The target is D-ribose pyranase from Parapedobacter pyrenivorans. Its site combines a short helix, neighbouring loops and a stretch of strand, with acidic side chains beside hydrophobic ones.

Target sequence: MVQTIGDRSDWKRILAEQLPLLGHRNWILVVDKAFPLQTSTGMTYVDSGSDLPTVLSHVLTSVNGSSHARSIVYRDAEMALLDEQLVPGVDRFKAQIDSILGNLPVQQVPHEAVFRKMDETTKLFQVLVIKTEGTIPYSSVFIELDCAYWNAGHEKLLRIKEQNGNEN

Starting nanobody: QVQLVESGGGLVQAGGSLRLSCGASGTSLKYYAMGWYRQASGKQRELVASISRSGSTNYADSVKGRFTISRDNAKNTVYLQMNSLKPEDTAVYYCKALRYDGSHLSEYWGQGTQVTVSS

The two are predicted to dock like this:
């Protein structure tokens, strides 16, 4: 899909329309400007025209405010290698992202591991990519959606019940 | 033709020490931020320690106080001093060099060196 310049302001509406369709095993990626356009049929791209912290804040608010989804947040481990000498402005950016994430658990993963995970996910599940105007390397934030009302404990109990019901 | 080569891995008893080295050819490491990563069998690779061009360091919580990253730009080498080793430190250790010039990101990995910590 190609977004017009006027449609850049529509990324919030597109997220609002898409989020009810996304669930467990789907992902939302909030990515820097250079994030590659991949040919995978499992990826849908939206160009926000906005800075990364603004988009991230809205996405997390939308996901964690929904009745059906919760966020699991991943960041590139390589962000820890960046300092002001290498990338001017990175300390302010790190502080902005840390403030937005607050107390949410964040998993730090190597950059190449993210692409392997996306390769596997898009075989069966949709990934929504929201591109931002951010230009800091390794600045993307990757959000795996989890079910807000059903967890592994619930699933284990159900499977135990199913096994007992099949016997006899 | 930039190459990074790790050395200094091996078998060591718990509580022991090892010093890993990452030597470079084809470039000067003084222009790079450097990191040590490790990957245990069946686990994701993780960043263990990093050192900036100016010498500022950062460490994973699991190794703080036990590991020390350092650089010797004259020898074109980065080190990881690992003290008080534990069996959970067992992994292949990799060095990574990173340079960003405002438009191009240059990234290089070493081949890895095995560290095995026995109880």
């Amino acid at each position: 899909m190609v977004q017009t310049i006027g449609d850049r302001s529509d990324w919030k509406r597109i997220l609002a329309e898409q989020l009810p369709l996304l669930g467990h095993r789907n992902w939302i990626l909030v990515v820097d400007k250079a994030f590659p356009l991949q040919t995978s049929t499992g990826m849908t791209y939206v160009d926000s025209g906005s800075d990364l912290p603004t988009v991230l804040s809205h996405v997390l608010t939308s996901v964690n405010g929904s009745s059906h989804a919760r966020s699991i947040v991943y960041r590139d481990a390589e962000m820890a290698l960046l300092d002001e000498q290498l990338v001017p402005g990175v300390d302010r950016f790190k502080a902005q992202i840390d403030s937005i994430l607050g107390n949410l658990p964040v998993q730090q993963v190597p950059h190449e591991a993210v692409f392997r995970k996306m390769d596997e996910t898009t075989k069966l599940f949709q990934v929504l990519v929201i591109k931002t105007e951010g230009t800091i390397p390794y600045s993307s934030v990757f959000i795996e959606l989890d079910c807000a009302y059903w967890n592994a404990g619930h699933e284990k109990l159900l499977r135990i019940k199913e096994q007992n019901g099949n016997e006899n | 033709q930039v190459q990074l080569v790790e050395s200094g891995g091996g078998l060591v008893q718990a509580g022991g020490s090892l010093r890993l080295s990452c030597g470079a050819s084809g470039t000067s490491l003084k222009y790079y931020a450097m990191g040590w990563y490790r990957q245990a069998s069946g686990k994701q690779r993780e960043l263990v320690a990093s050192i900036s061009r100016s010498g500022s360091t950062n460490y994973a919580d699991s190794v703080k106080g036990r590991f020390t990253i350092s650089r010797d730009n004259a020898k074109n080498t980065v080190y990881l001093q690992m003290n008080s080793l534990k069996p959970e430190d067992t992994a292949v250790y990799y060095c990574k060099a990173l340079r960003y010039d405002g438009s191009h990101l240059s990234e290089y990995w070493g081949q890895g060196t095995q560290v095995t910590v026995s109880s």

All structures and outcomes here are computed rather than measured, so experiments might disagree. Numbering is sequential along each chain, not by an antibody scheme, and mutations are always in the binder.

Initially, binder Ala33, Ser50 and Leu98 gather around target Leu81, binder Lys96 forms a salt bridge with target Glu78, and CDR2 meets target Asp83 and Gln85. Each mutant is made from the baseline, the best design so far, and compared with it.

Q: What is the expected outcome of Arg99Gly with Leu105Ile?

A: Binding is likely impaired. In the starting CDR3, Arg99 only grazes target Leu86, while Leu105 rests against target Tyr138. Glycine adds flexibility and isoleucine branches closer to the backbone, but the mutant has no reliable pose to show whether either matters.

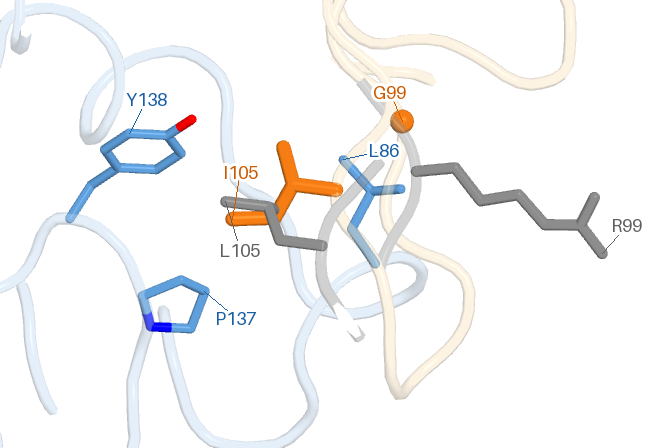
Leu105Ile and Arg99Gly near target Leu86, Pro137 and Tyr138, with old side chains gray, new ones orange and target residues blue. These views use one predicted model apiece and draw its polar contacts as dashes; the text follows the consensus of the predictions, so the two can differ.

Q: What's the verdict on Ser52Lys with Leu105Ile?

A: Unfavourable, with weaker predicted binding. Ser52 in CDR2 hydrogen-bonds to target Asp83, and binder Leu105 contacts target Tyr138. Lysine could in principle pair with the aspartate, but the mutant cannot be placed confidently, leaving the loss unexplained.

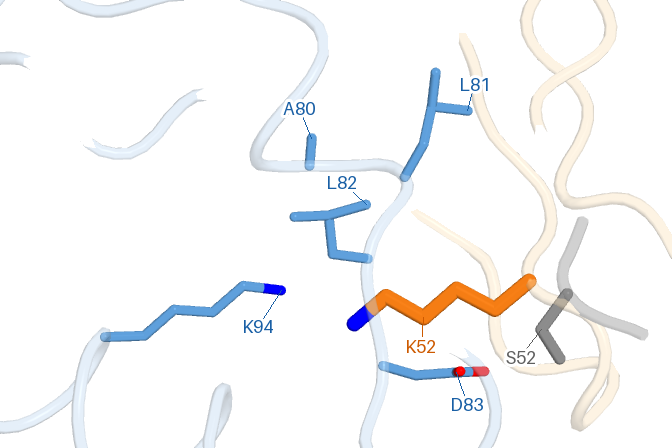
Ser52Lys beside target Asp83 and its neighbours.

Q: How do Arg99Gly and Glu107Ser affect the binder?

A: The mutant probably outperforms the baseline, and both mutations carry forward. In CDR3, Gly99 still brushes target Leu86, and Ser107 preserves the hydrogen bond to target Tyr138. Framework Tyr37 and Gln44 gain contacts with target Ala77 and Gln107 respectively, while binder Ser52 loses its hydrogen bond. Removing a negative charge may suit this acidic site, though neither mutation is tested alone.

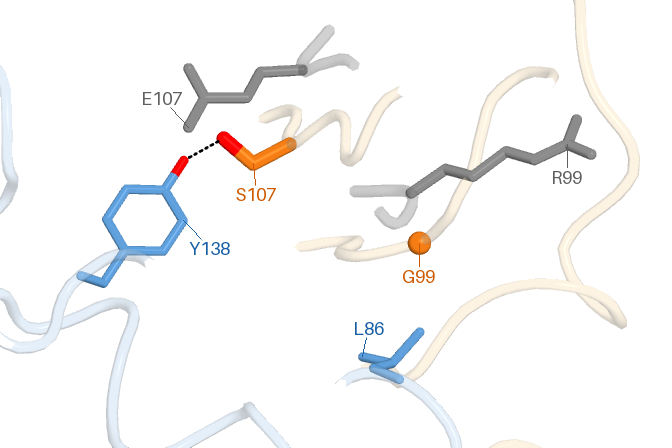
Glu107Ser and Arg99Gly with target Leu86 and Tyr138.

Q: What is expected of Leu98Val with Leu105Ile?

A: Binding is likely much impaired. Leu98 in CDR3 nestles against target Leu81, Leu82 and Leu86, and binder Leu105 now meets target Pro137. No dependable pose emerges, but valine may be too short to reach the leucine patch.

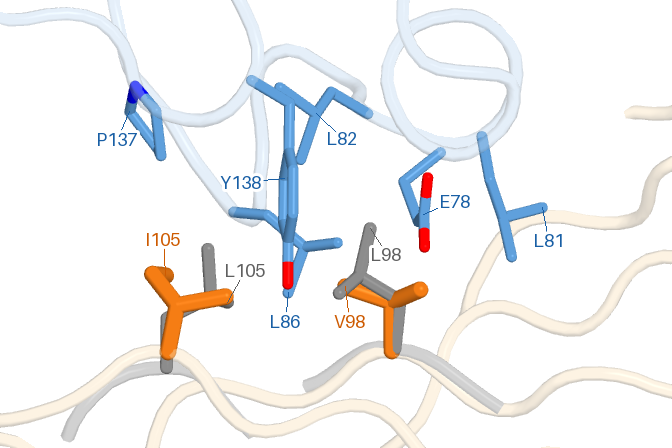
Leu98Val and Leu105Ile on the baseline pose, near target Leu81, Leu82 and Pro137.

Q: What's the verdict on Ser54Lys with Leu98Val?

A: Unfavourable: modelled binding weakens. Binder Ser54 hydrogen-bonds to target Gln85, a link that a long lysine may not reproduce, and valine again shortens the side chain facing the target leucines. With the new pose uncertain, either could be responsible.

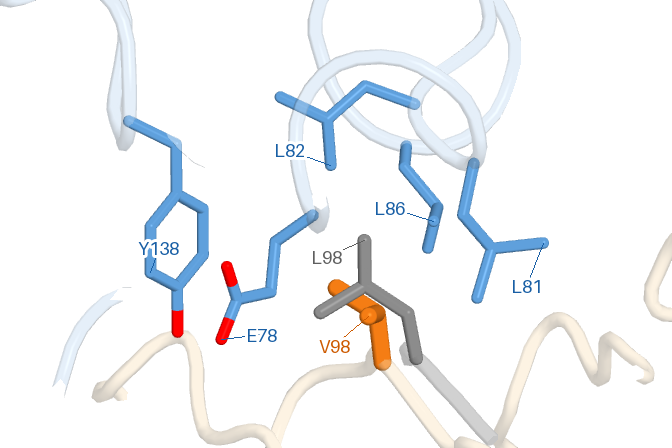
Leu98Val facing target Leu81, Leu82 and Leu86.

Q: How does the binder fare with Ser50Asp, Arg53Ser and Leu98Trp?

A: It probably falls far below the baseline. Binder Ser50 lies at the edge of target Leu81, and binder Arg53 hydrogen-bonds to the backbone of target Gln85. Aspartate puts charge beside a hydrophobic surface, serine shortens the reach and tryptophan may crowd the leucine patch, though no reliable pose confirms this.

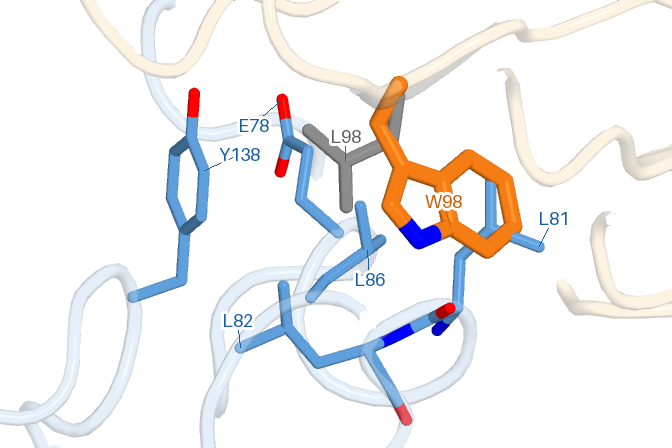
Leu98Trp on the baseline pose, among target Leu81, Leu82 and Leu86.

Q: What outcome is expected from Ala33Ile, Tyr100Arg and Leu105Arg?

A: Binding is likely far weaker, with no clear pose. Ala33 in CDR1 fits against target Leu81 and Leu86, binder Tyr100 bonds to the latter's backbone, and binder Leu105 touches target Pro137. Extra bulk and two positive charges plausibly suit these nonpolar side chains poorly.

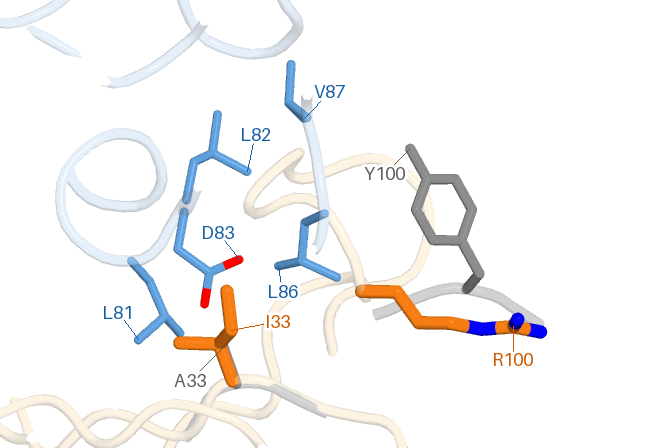
Ala33Ile and Tyr100Arg on the baseline pose, near target Leu81, Leu86 and Val87.

Q: What's the verdict on Ser54Gly, Gly99Arg and Ser107Glu?

A: Unfavourable, with lower predicted affinity. This undoes the two retained mutations and removes the binder hydroxyl that bonds to target Gln85. The pose is uncertain, but the decline agrees with the earlier preference for binder Gly99 and Ser107 together.

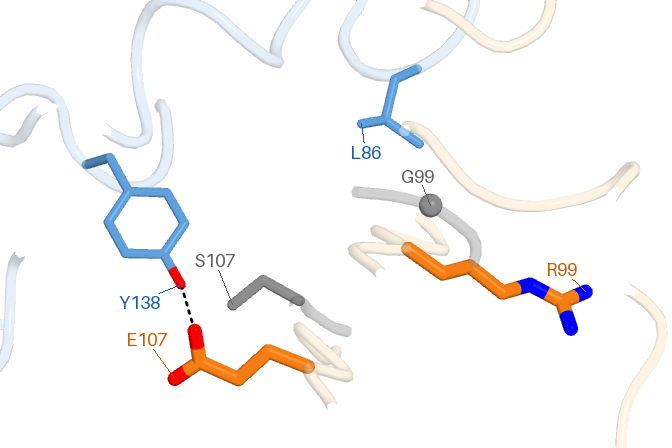
Ser107Glu and Gly99Arg beside target Leu86 and Tyr138.

Q: How do Ser54Gly and Ser107Pro affect the binder?

A: It probably underperforms the baseline by a wide margin. The two serines hydrogen-bond to target Gln85 and Tyr138, and neither replacement has a hydroxyl. Proline might also distort CDR3, although the mutant's placement is unresolved.

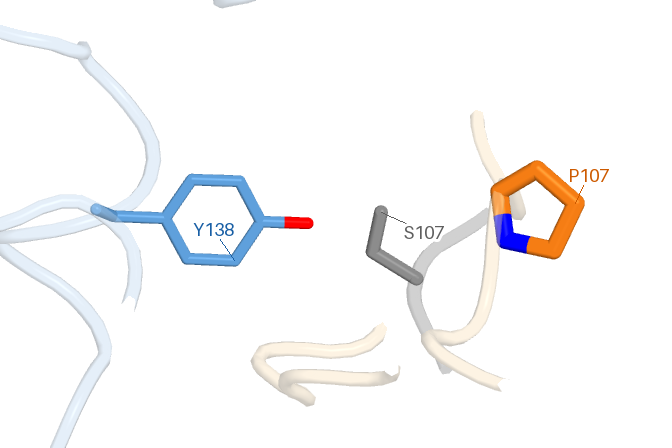
Ser107Pro on the baseline pose, next to target Tyr138.

Q: What is expected of Ser52Asp, Lys96Arg and Leu98Tyr?

A: Binding is likely severely impaired. Binder Ser52 sits near target Asp83, so aspartate could be repelled. Arginine keeps the charge that pairs with target Glu78 but changes its geometry, and tyrosine brings a large ring to the leucine patch. Without a trustworthy pose, these remain possibilities.

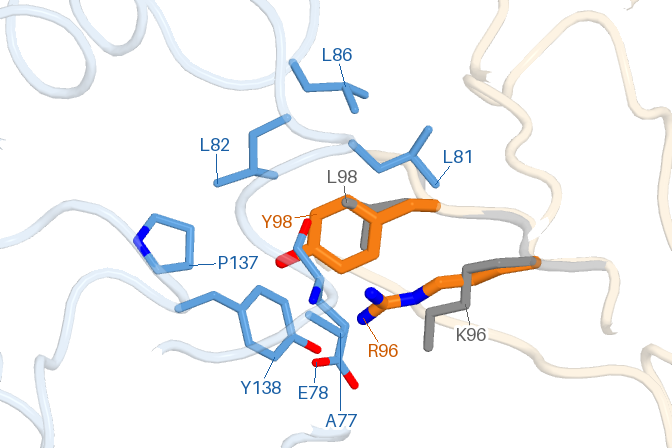
Leu98Tyr and Lys96Arg on the baseline pose, near target Glu78, Leu81 and Tyr138.

Q: What's the verdict on Gly35Leu with Ser50Ile?

A: Strongly unfavourable for predicted binding. Both small binder residues only skim target Leu81. Larger hydrophobic groups might seem a natural match, yet no convincing pose results, perhaps because there is too little room.

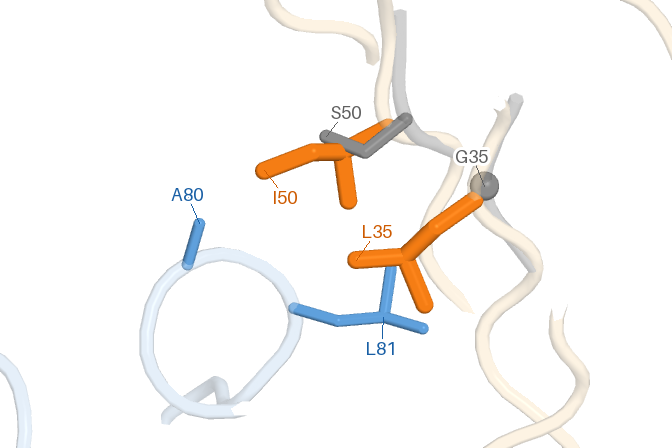
Ser50Ile and Gly35Leu on the baseline pose, beside target Ala80 and Leu81.

Q: How does the binder fare with Ser52Asp, Ser54Gly and Tyr100Ser?

A: It probably does far worse than the baseline. The mutations set an acid near target Asp83, remove the hydroxyl bonded to target Gln85 and strip away the ring lying against target Leu86. Each could contribute, and the new contacts are uncertain.

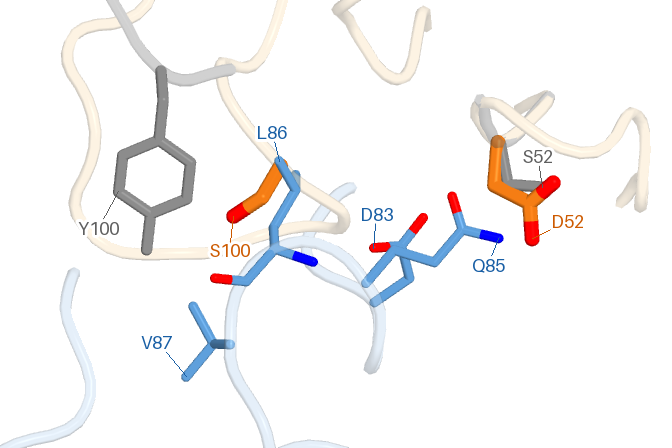
Tyr100Ser and Ser52Asp on the baseline pose, along target Asp83, Gln85 and Leu86.

Q: What outcome is expected from Ala33Pro with Ser54Glu?

A: Binding is likely greatly reduced, and the pose is unclear. Proline may strain CDR1 where alanine meets target Leu81 and Leu86. Glutamate replaces the serine bonded to target Gln85 and may be unwelcome near target Asp83.

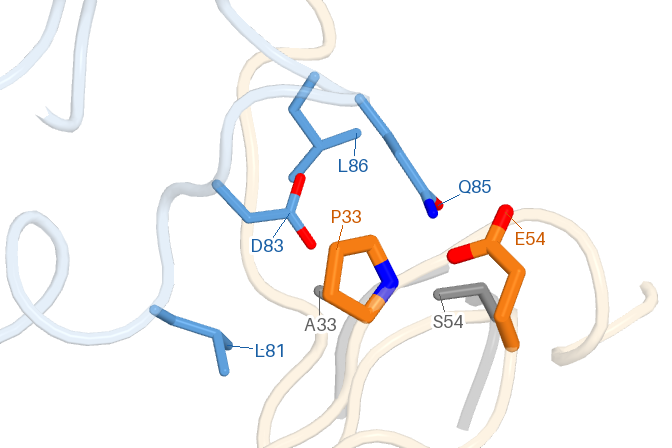
Ala33Pro and Ser54Glu on the baseline pose, near target Leu81, Asp83, Gln85 and Leu86.

Q: What's the verdict on Ser52Lys, Lys96Leu and Leu105Ile?

A: Strongly favourable: predicted binding improves greatly, and all three carry forward. Binder Lys52 forms a salt bridge with target Asp83, which serine hardly reaches. Binder Leu96 gives up the salt bridge to target Glu78 but still lies against it and target Leu81. Binder Ile105 spans target Pro137 and Tyr138, and framework Arg45 gains a backbone hydrogen bond with target Gln108.

Ser52Lys with Leu105Ile is unfavourable in the starting design, so the gain presumably depends on binder Leu96, the Gly99 and Ser107 background, or both.

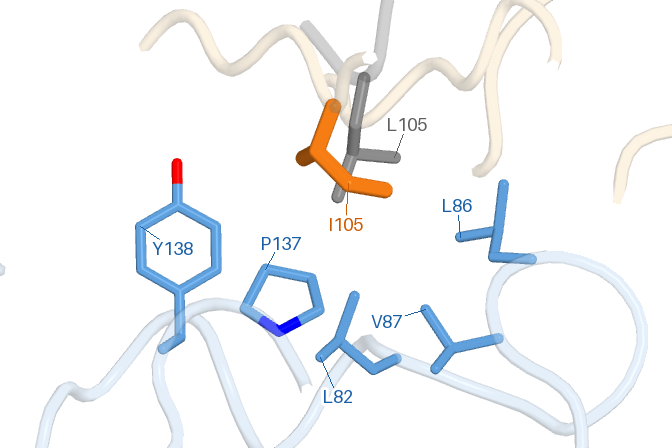
Leu105Ile near target Leu86, Pro137 and Tyr138.

Q: How do Lys52Tyr, Leu98Phe and Ile105Trp affect the binder?

A: It probably underperforms the new baseline badly. The rings touch more of the target: binder Phe98 adds target Glu78 and Tyr138, and binder Trp105 adds target Leu82, Leu86 and Val87. However, the salt bridge to target Asp83 disappears, as do hydrogen bonds to target Gln108 and Tyr138. Broader packing apparently fails to repay those losses.

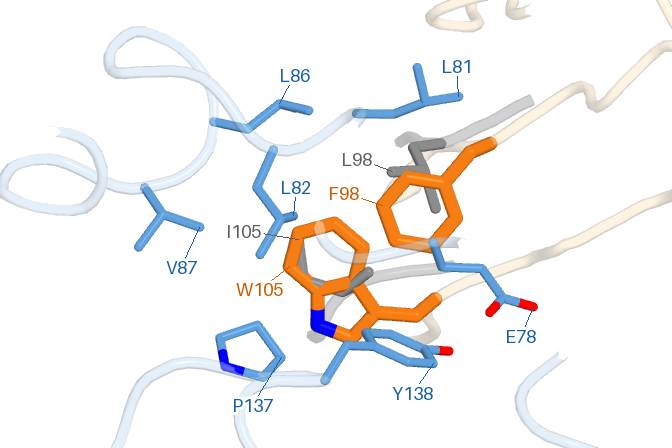
Leu98Phe and Ile105Trp among target Glu78, Leu82, Leu86 and Tyr138.

Q: What is expected of Gly35Asp, Leu96Asp and Tyr100Arg?

A: Binding is likely much impaired. Binder Gly35 and Leu96 border target Leu81, with the leucine also against target Glu78, so aspartates risk burial and repulsion. Binder Tyr100 now only grazes target Leu86. No reliable pose separates the effects.

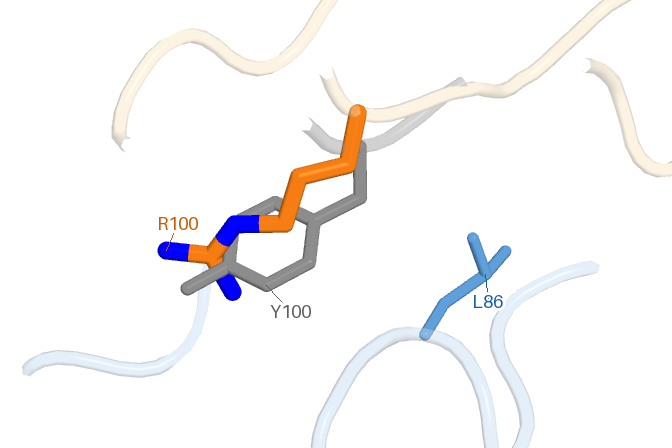
Tyr100Arg on the baseline pose, beside target Leu86.

Q: What's the verdict on Ser50Gly, Gly99Lys and Ser107His?

A: Unfavourable, with weaker computed binding. Binder positions 50 and 99 remain marginal contacts, but histidine loses serine's hydrogen bond to target Tyr138. The pose also shifts, moving framework Tyr37 from target Ala77 to Glu78. Either change may contribute.

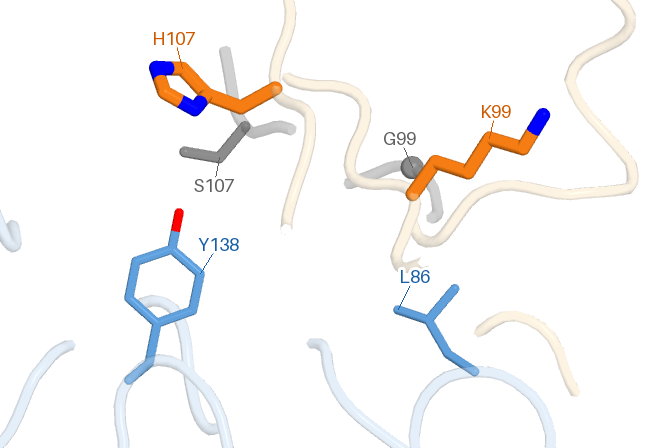
Ser107His and Gly99Lys with target Leu86 and Tyr138.

Q: How does the binder fare with Lys52Ala and Ser107Glu?

A: It probably falls far short of the baseline, with no dependable pose. Alanine cannot keep the salt bridge to target Asp83. Glutamate can bond to target Tyr138, as in the starting design, but restores a negative charge that may suit the site poorly.

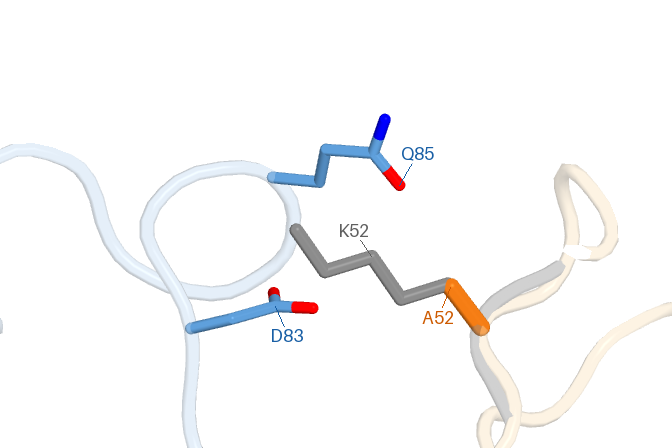
Lys52Ala on the baseline pose, near target Asp83 and Gln85.

The best design overall carries Ser52Lys, Lys96Leu, Arg99Gly, Leu105Ile and Glu107Ser. It is predicted to bind far better than the start, with moderate confidence in its interface.

Final sequence: QVQLVESGGGLVQAGGSLRLSCGASGTSLKYYAMGWYRQASGKQRELVASIKRSGSTNYADSVKGRFTISRDNAKNTVYLQMNSLKPEDTAVYYCLALGYDGSHISSYWGQGTQVTVSS

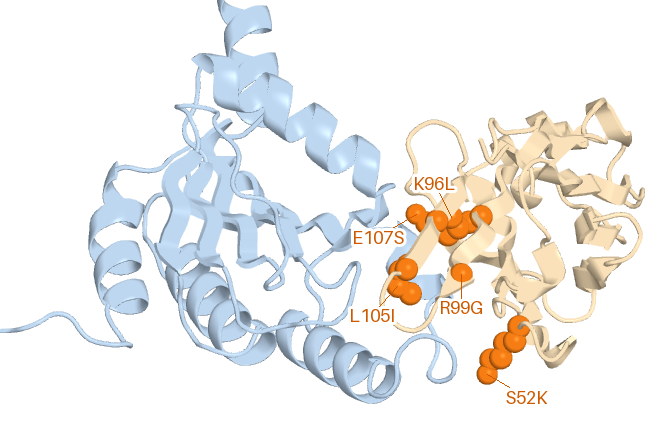
The final complex, with the target pale blue, the binder pale orange and changed side chains as orange spheres.

For this target, the predictions favour a medium-sized aliphatic core: binder Leu96 against target Glu78 and Leu81, binder Leu98 against target Leu81 and Leu82, and binder Ile105 across target Pro137 and Tyr138. Around it, they favour a positive Lys52 for target Asp83 and a small, neutral Ser107 bonding to target Tyr138. The framework contributes too, with Tyr37, Leu47 and Trp109 on the target helix, and Gln44 and Arg45 along the strand.

Because the mutations come in groups, these preferences are best read as a combination. The predictions disfavour replacing binder Leu98, enlarging binder positions 33, 35 and 50, loading the core with aromatic rings, and adding acids near target Glu78 or Asp83.